Mutations in a nanobody against the negative modulator of initiation of replication

The target was the negative modulator of initiation of replication, a bacterial protein from Pseudomonadota, and the sequence used may cover only one domain of it.

Target sequence: MRALPAASASPSVELEKAAPVQRPRDRVRAVRELLLSDEYAEQNKAVNRFMLVLSTLYTLDAAGFAAATEALTGRTRTYFAGDQQTLLANGTHTKPKHVPGTPYWVITNTNTGRKRSMIEHIMQAMQFPAELIEKVCGTV

Starting nanobody: EVQLQASGGGLVQAGGSLRLSCAASRSLLSLLQVGWYRQAPGKQRELVASIISENLINYPDSVKGRFAISRDNAENTVYLQMNSLKPEDTAVYYCNTYDRNFNEFWGQGTQVTVSS

Predicted structure:
């Protein structure tokens, strides 16, 4: 009887997941899959649905998201920054939160209409179809 | 509460490889995402990899093609494979997660030092 080997953290040789070049149809599919996901359905607060949409949009196209947020910030008020302190310094009662899996912080003490407007502008700048933008905004 | 344990850092020569591990205290399936961040002295913490689902992974340009994030649901562990390491990759590396209630949790850092 051979001895049972000690449990070891053998390096998992999993296939490396490269970030694929995203085609527009793939991005549309990913957003639709988000809206149908259990993770999204479990969110009973608009702020959490808003944050999950932002995380997804950034992860699909970080450069497009960055350009969209820069255009938004430069037109009205500071909604996004790379750190919490910038958002605390540029307004009162902003309640900045870190957007999961991104380098961004976003103000969250906004009403649902404002959150929808932010999503709309970002998705338009990222060139999503209008009907998908309306659907996403309707879920927030 | 989610506890994250980051490990696998160390000293390596430029061009070398390291594999970081982030062990979670609960099932990865109960979490929204896992991310790896790094912070060099005097710099802000920056994202180096994130995984939201099996198909939704992001890397910044500075590490794209060199770093790979993966997950092992059976071991509740997320890995960061770092290849072709450069001195500019020297930093403390942190893993981070959110639970499904949007509570954020950070692991302790693990030091990576790449000598020229």
């Amino acid at each position: 009887m051979r001895a049972l080997p000690a449990a070891s953290a053998s390096p998992s040789v999993e296939l490396e997941k490269a970030a694929p070049v995203q085609r527009p149809r793939d991005r549309v599919r990913a957003v639709r899959e988000l809206l149908l996901s259990d993770e999204y359905a479990e969110q009973n607060k608009a702020v959490n649905r808003f944050m999950l949409v932002l995380s997804t949009l950034y992860t699909l196209d970080a450069a497009g998201f960055a350009a969209a947020t820069e255009a938004l910030t430069g037109r009205t008020r500071t909604y996004f920054a790379g750190d919490q302190q910038t958002l605390l310094a540029n307004g009162t009662h902003t309640k900045p939160k870190h957007v999961p899996g991104t380098p961004y912080w976003v103000i969250t003490n906004t009403n649902t209409g404002r959150k929808r407007s932010m999503i709309e502008h970002i998705m338009q700048a990222m060139q999503f179809p209008a009907e998908l933008i309306e659907k996403v905004c309707g879920t927030v | 509460e989610v506890q994250l344990q980051a490990s696998g850092g160390g000293l390596v020569q430029a061009g070398g490889s390291l594999r970081l591990s982030c062990a979670a205290s609960r099932s990865l399936l109960s979490l929204l995402q896992v991310g790896w961040y790094r912070q060099a002295p005097g710099k802000q913490r920056e994202l180096v990899a994130s995984i939201i689902s099996e198909n939704l992974i992001n890397y910044p340009d500075s590490v794209k093609g060199r770093f790979a994030i993966s997950r092992d649901n059976a071991e509740n562990t997320v890995y960061l494979q770092m290849n072709s390491l450069k001195p500019e990759d020297t930093a403390v590396y942190y893993c981070n997660t959110y639970d499904r209630n949007f509570n954020e949790f950070w692991g302790q850092g693990t030091q990576v030092t790449v000598s020229s």

The site centered on a helical surface bearing the acidic Glu39 and Glu42 and the largely uncharged Met51, Leu52, Tyr58 and Thr59. Beside it lay a strand and loop running from His98 to Pro103. Both chains are numbered sequentially, without an antibody numbering scheme. All structures and changes in binding came from computer prediction, and none was measured experimentally.

Each mutant was compared with the parent sequence, meaning the best design up to that point. Mutated residues always belong to the nanobody.

Mutant 1. Gln33 to Thr in CDR1, with Arg100 to Gly in CDR3, was predicted to bind far more weakly. Gln33 had rested on target Pro100. Arg100 had formed salt bridges with target Glu39 and Glu42 and a backbone hydrogen bond to Gln43. The mutant could not be placed reliably. Losing the charge was a plausible cause, but the two mutations were not separated.

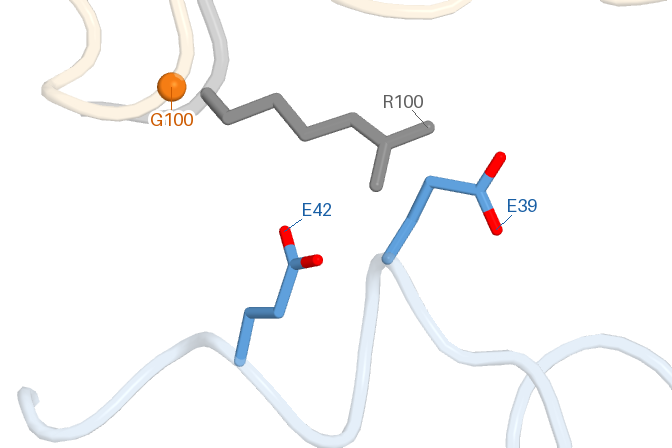
Arg100 to Gly, laid onto the parent's pose near target Glu39 and Glu42, with the old side chain gray, the new residue orange and the target's residues blue. Throughout, dashed lines are the polar contacts of just the one model drawn; the text goes by what most predictions agree on, which may be fewer bonds.

Mutant 2. Gln33 to Ser alone was expected to reduce affinity. The shorter side chain only grazed target Pro100, and nanobody Leu56 came away from target Leu60. New hydrogen bonds from the framework, Tyr37 to the target's Thr102 backbone and Gln44 to its Asp83, apparently did not compensate.

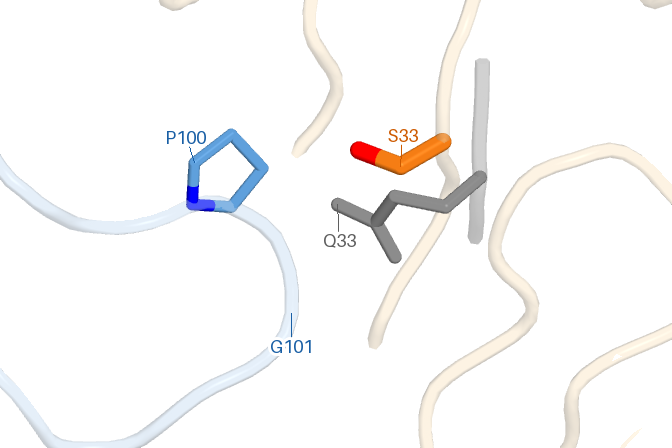
Gln33 to Ser beside target Pro100 and Gly101.

Mutant 3. Arg100 to Ile and Phe102 to Leu, both in CDR3, together gave a large drop in predicted affinity. Phe102 had nestled among target Gln43, Asn48, Met51, Leu52 and Pro100. The pair removed both that aromatic ring and the charge facing the glutamates, and no dependable pose emerged. Either loss could have been responsible.

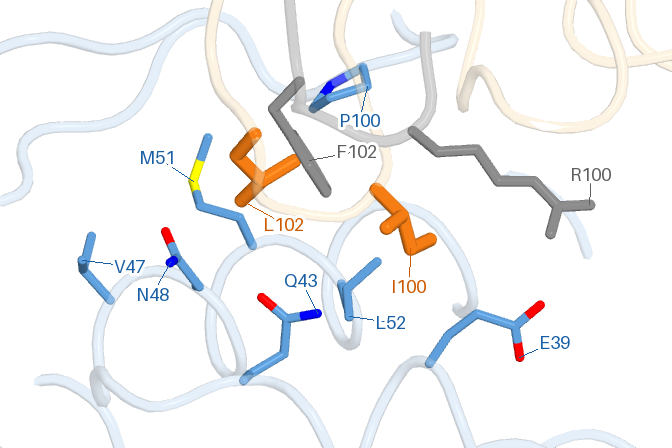
Arg100 to Ile and Phe102 to Leu, with target Glu39, Gln43, Asn48, Met51, Leu52 and Pro100.

Mutant 4. Arg100 to Leu by itself was expected to reduce affinity sharply, and its binding mode was unresolved. Leucine can mimic the hydrocarbon stem of arginine but cannot form salt bridges, which suggested that target Glu39 and Glu42 needed a positive partner.

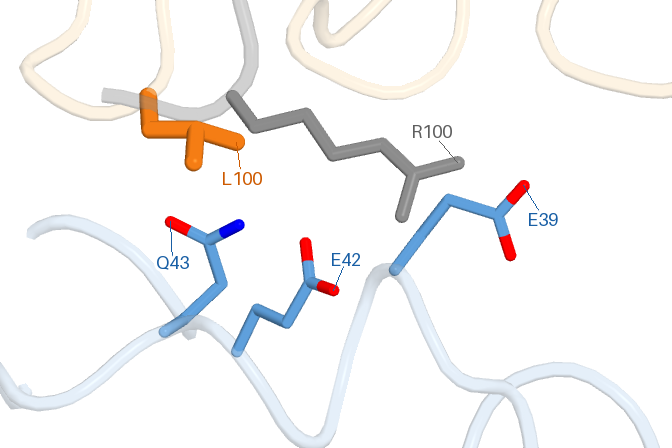
Arg100 to Leu near target Glu39, Glu42 and Gln43.

Mutant 5. With Ser50 to Asp in CDR2, the nanobody was predicted to bind more weakly. Ser50 had lain against target Gly101 and hydrogen-bonded to its backbone. The aspartate scarcely reached Gly101, and the nanobody adopted a different pose. A carboxylate, costly to strip of water, probably fitted this close approach poorly.

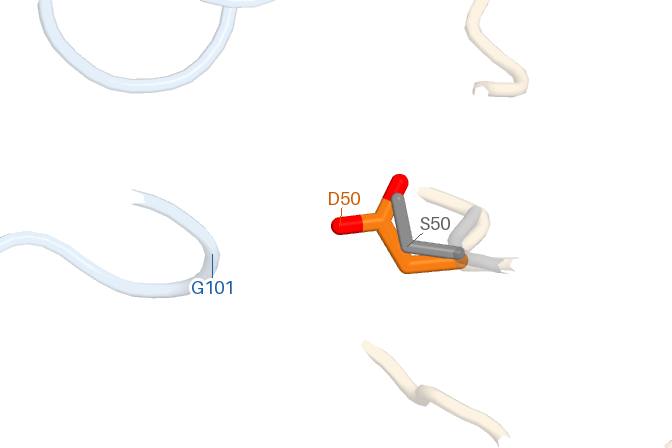
Ser50 to Asp near target Gly101, with the old binder laid onto the new pose.

Mutant 6. Tyr98 to Pro and Phe102 to Tyr, both in CDR3, were expected to reduce affinity greatly. Tyr98 had hydrogen-bonded to the side chain and backbone of target His98 and leaned on Pro100. Proline could have distorted CDR3, or the new hydroxyl at position 102 could have crowded the pocket at target Met51 and Leu52. No trustworthy complex was obtained, and the cause remained open.

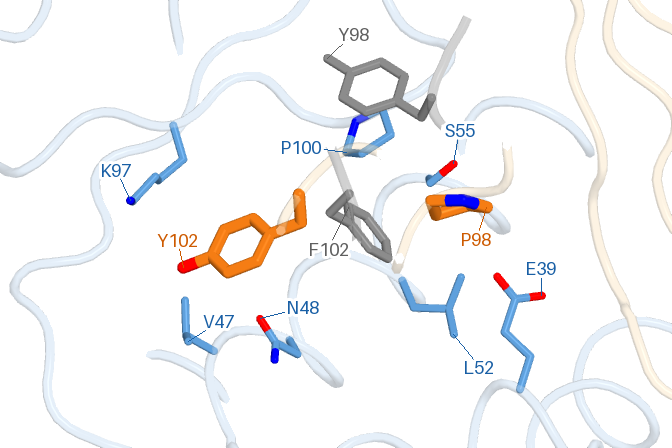
Tyr98 to Pro and Phe102 to Tyr, with target residues including Asn48, Leu52, Lys97 and Pro100.

Mutant 7. Tyr98 to Leu alone was predicted to bind much more weakly, again without a reliable pose. Leucine has no polar group to offer target His98, so a purely hydrophobic side chain may have been unsuitable there.

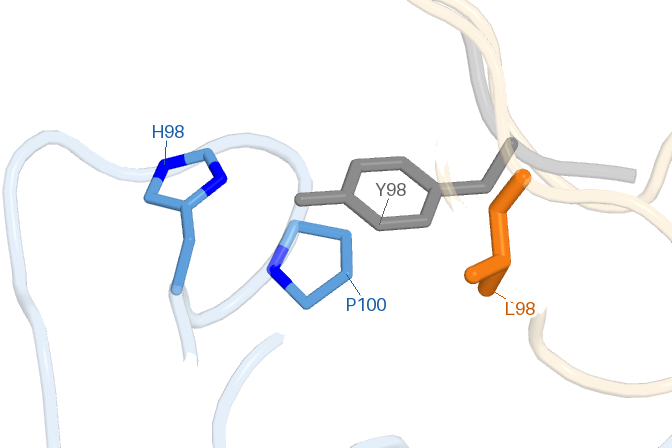
Tyr98 to Leu beside target His98 and Pro100.

Mutant 8. Ile52 to Leu in CDR2, with Asn101 to Ser in CDR3, was expected to enhance affinity. Ile52 had packed against target Thr59, whereas the leucine reached Ser55, a helical turn away. The pose shifted, and framework Tyr37 gained a hydrogen bond to the target's Thr102 backbone. Position 101 only brushed target Asn48 before and after. Repacking at position 52 was a possible explanation, although neither mutation was tested alone. Both were carried into the new parent sequence.

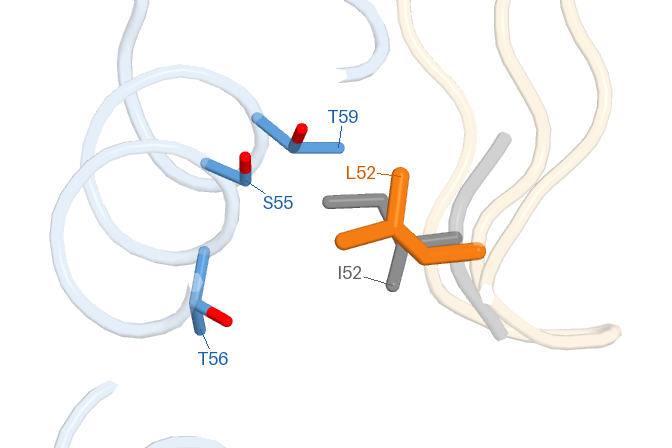
Ile52 to Leu with target Ser55, Thr56 and Thr59.

Mutant 9. Leu56 to Ile in CDR2 lowered the predicted affinity. Both residues touched target Thr59 and Leu60, but the pose moved and nanobody Leu52 lost its contact with target Ser55. Isoleucine branches closer to the backbone and may have nudged the loop, though the contacts did not settle this.

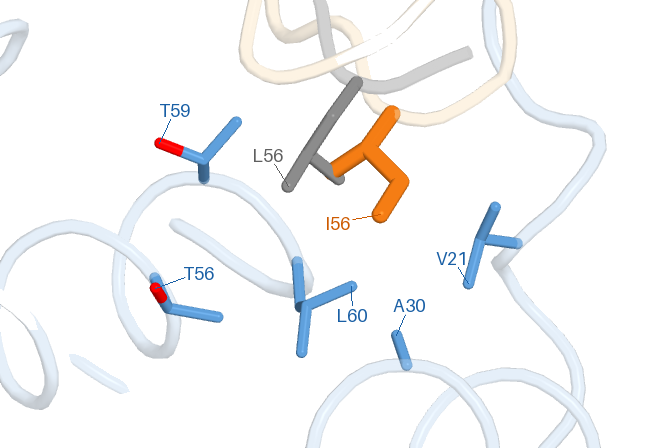
Leu56 to Ile among target Val21, Ala30, Thr56, Thr59 and Leu60.

Mutant 10. Arg100 to Thr was predicted to bind far more weakly and yielded no credible pose. Threonine is polar, but short and uncharged. Together with the leucine result, this suggested that pairing with target Glu39 and Glu42 depended on arginine's reach and charge.

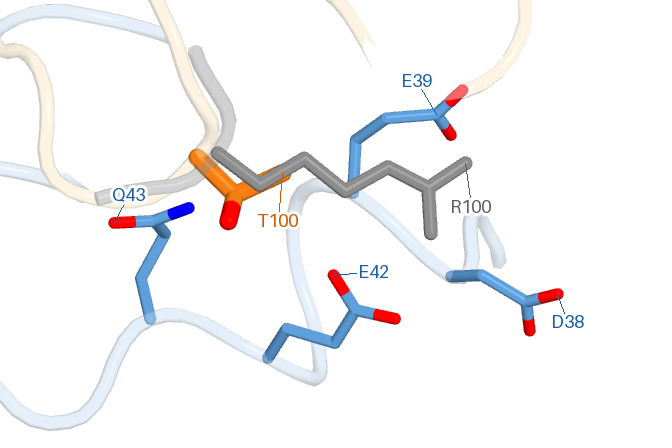
Arg100 to Thr, laid onto the parent's pose near target Asp38, Glu39, Glu42 and Gln43.

Mutant 11. For Phe102 to His, a large loss of affinity was expected. The complex could not be modelled with confidence. Histidine kept a flat ring, but a smaller and more polar one, probably a poor match for target Met51, Leu52 and Pro100.

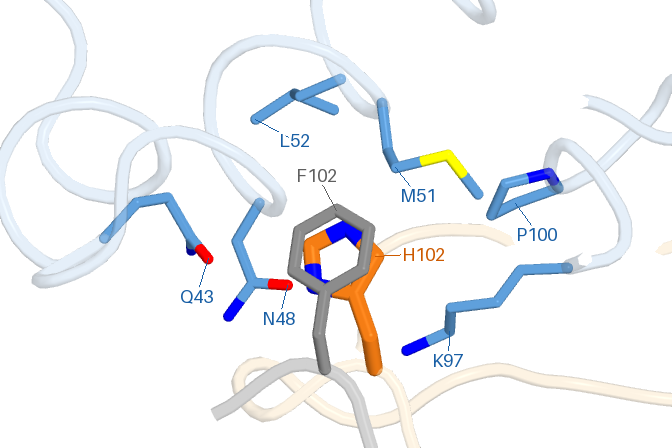
Phe102 to His among target Gln43, Asn48, Met51, Leu52, Lys97 and Pro100.

Mutant 12. Glu54 to Lys in CDR2 was predicted to bind more tightly. The glutamate had made only a glancing contact with target Ala18, and the lysine sat loosely near Ser37 and Glu39. In the shifted pose, nanobody Ser53 hydrogen-bonded to target Glu39, Asn58 hydrogen-bonded to target Tyr58, and Leu56 met target Ala30, while Leu52 left target Ser55. The lysine formed no salt bridge, so the gain may have come from reversing a charge near an acidic surface, or from the new pose. This mutant became the parent sequence.

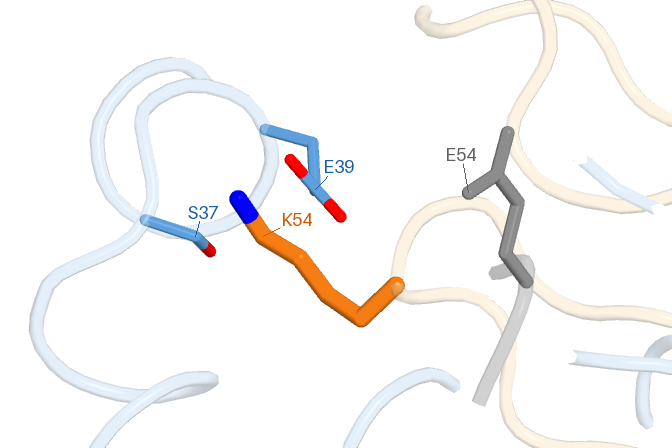
Glu54 to Lys near target Ser37 and Glu39, with the old binder laid onto the new pose.

Mutant 13. Gln33 to Phe was expected to reduce affinity markedly. Gln33 had covered target Pro100 and Gly101, while the ring touched Pro100, Leu52 and Ser55. The pose shifted, bringing nanobody Tyr59 against target Lys17 and Ala18 but pulling Leu32 off target Leu52 and Leu56 off target Ala30. With serine apparently too small, phenylalanine seemed too bulky.

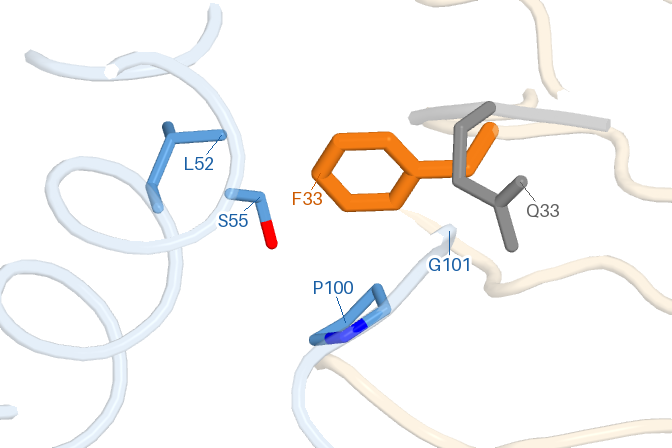
Gln33 to Phe with target Leu52, Ser55, Pro100 and Gly101.

Mutant 14. Ser53 to Leu in CDR2 was expected to enhance affinity. It exchanged a hydrogen bond to target Glu39 for packing against the same residue, and nanobody Arg100 regained a salt bridge with that glutamate. Nanobody Leu52 moved from target Thr59 to Ser55 and Thr56, while Leu32 and Leu47 lost contact with target Leu52 and Thr102, respectively. The leucine may have helped by leaving the carboxylate free for the arginine. The mutation was kept in the parent sequence.

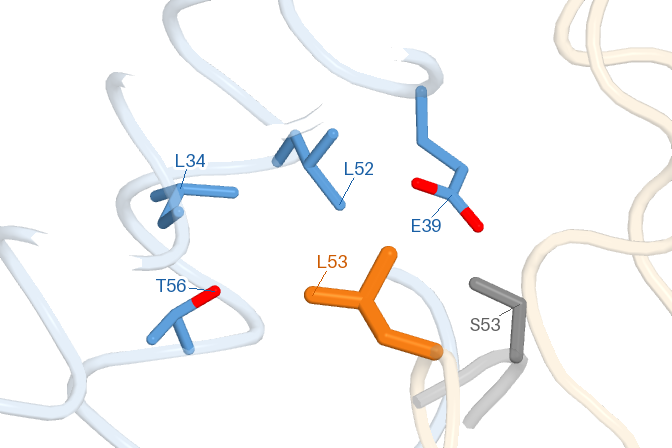
Ser53 to Leu with target Leu34, Glu39, Leu52 and Thr56.

Mutant 15. Combining Ser50 to Asp with Asn58 to Phe, both in CDR2, gave much weaker predicted binding and no convincing pose. Ser50 had sat against target Gly101, and Asn58 against target Thr59. The aspartate had already been unfavorable in an earlier parent, so the phenylalanine's share was uncertain.

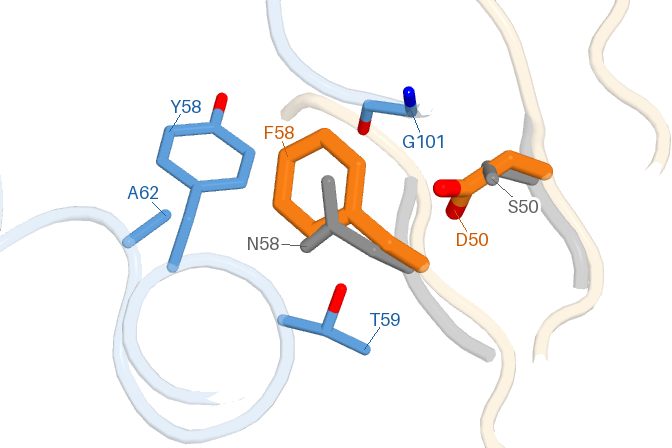
Ser50 to Asp and Asn58 to Phe, with target Tyr58, Thr59, Ala62 and Gly101.

Mutant 16. Tyr98 to Asp left the predicted affinity essentially unchanged, and the parent sequence was retained. The aspartate still touched target Pro100 but lacked the tyrosine's hydrogen bonds to His98, so those bonds appeared dispensable here. A polar group may suit the neighboring histidine better than leucine did, although leucine was tested in an earlier parent.

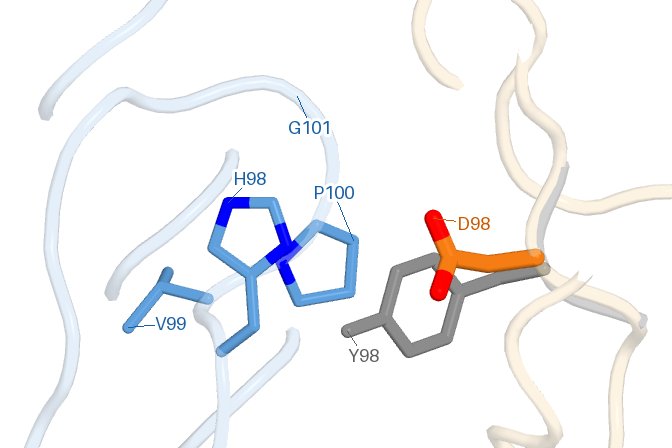
Tyr98 to Asp beside target His98, Val99, Pro100 and Gly101.

The best design was mutant 14, carrying Ile52 to Leu, Ser53 to Leu, Glu54 to Lys and Asn101 to Ser. It was predicted to bind far more tightly than the starting nanobody, with a confidently modelled interface.

Final nanobody: EVQLQASGGGLVQAGGSLRLSCAASRSLLSLLQVGWYRQAPGKQRELVASILLKNLINYPDSVKGRFAISRDNAENTVYLQMNSLKPEDTAVYYCNTYDRSFNEFWGQGTQVTVSS

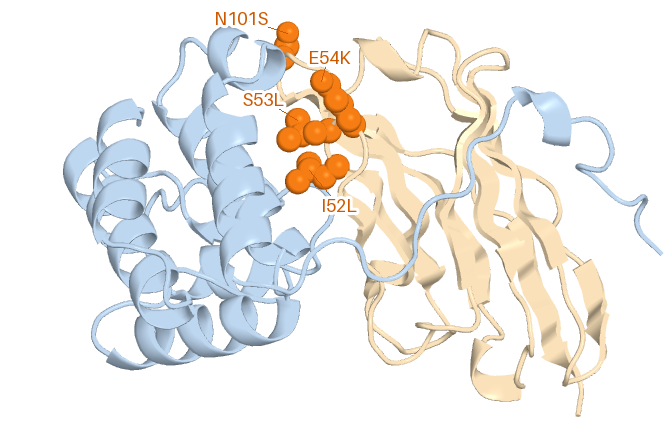
The whole final complex, with the target pale blue, the nanobody pale orange and the side chains that differ from the start as orange spheres.

Overall, the predictions favored two anchors in CDR3: the long, positive Arg100 against target Glu39 and Glu42, and the nonpolar ring of Phe102 against target Met51, Leu52 and Pro100. Along the target's His98 to Gly101 stretch, they favored a medium-sized glutamine at nanobody position 33, a small, neutral serine at 50, and a side chain with a polar group, tyrosine or aspartate, at 98. Every gain involved CDR2, where the preferred residues were leucine at 53, lysine over glutamate at 54, and leucine at 52, the last tested only alongside Ser101. The predictions argued against an uncharged residue at 100, histidine at 102, leucine at 98, aspartate at 50, isoleucine at 56, and a much smaller or bulkier side chain at 33.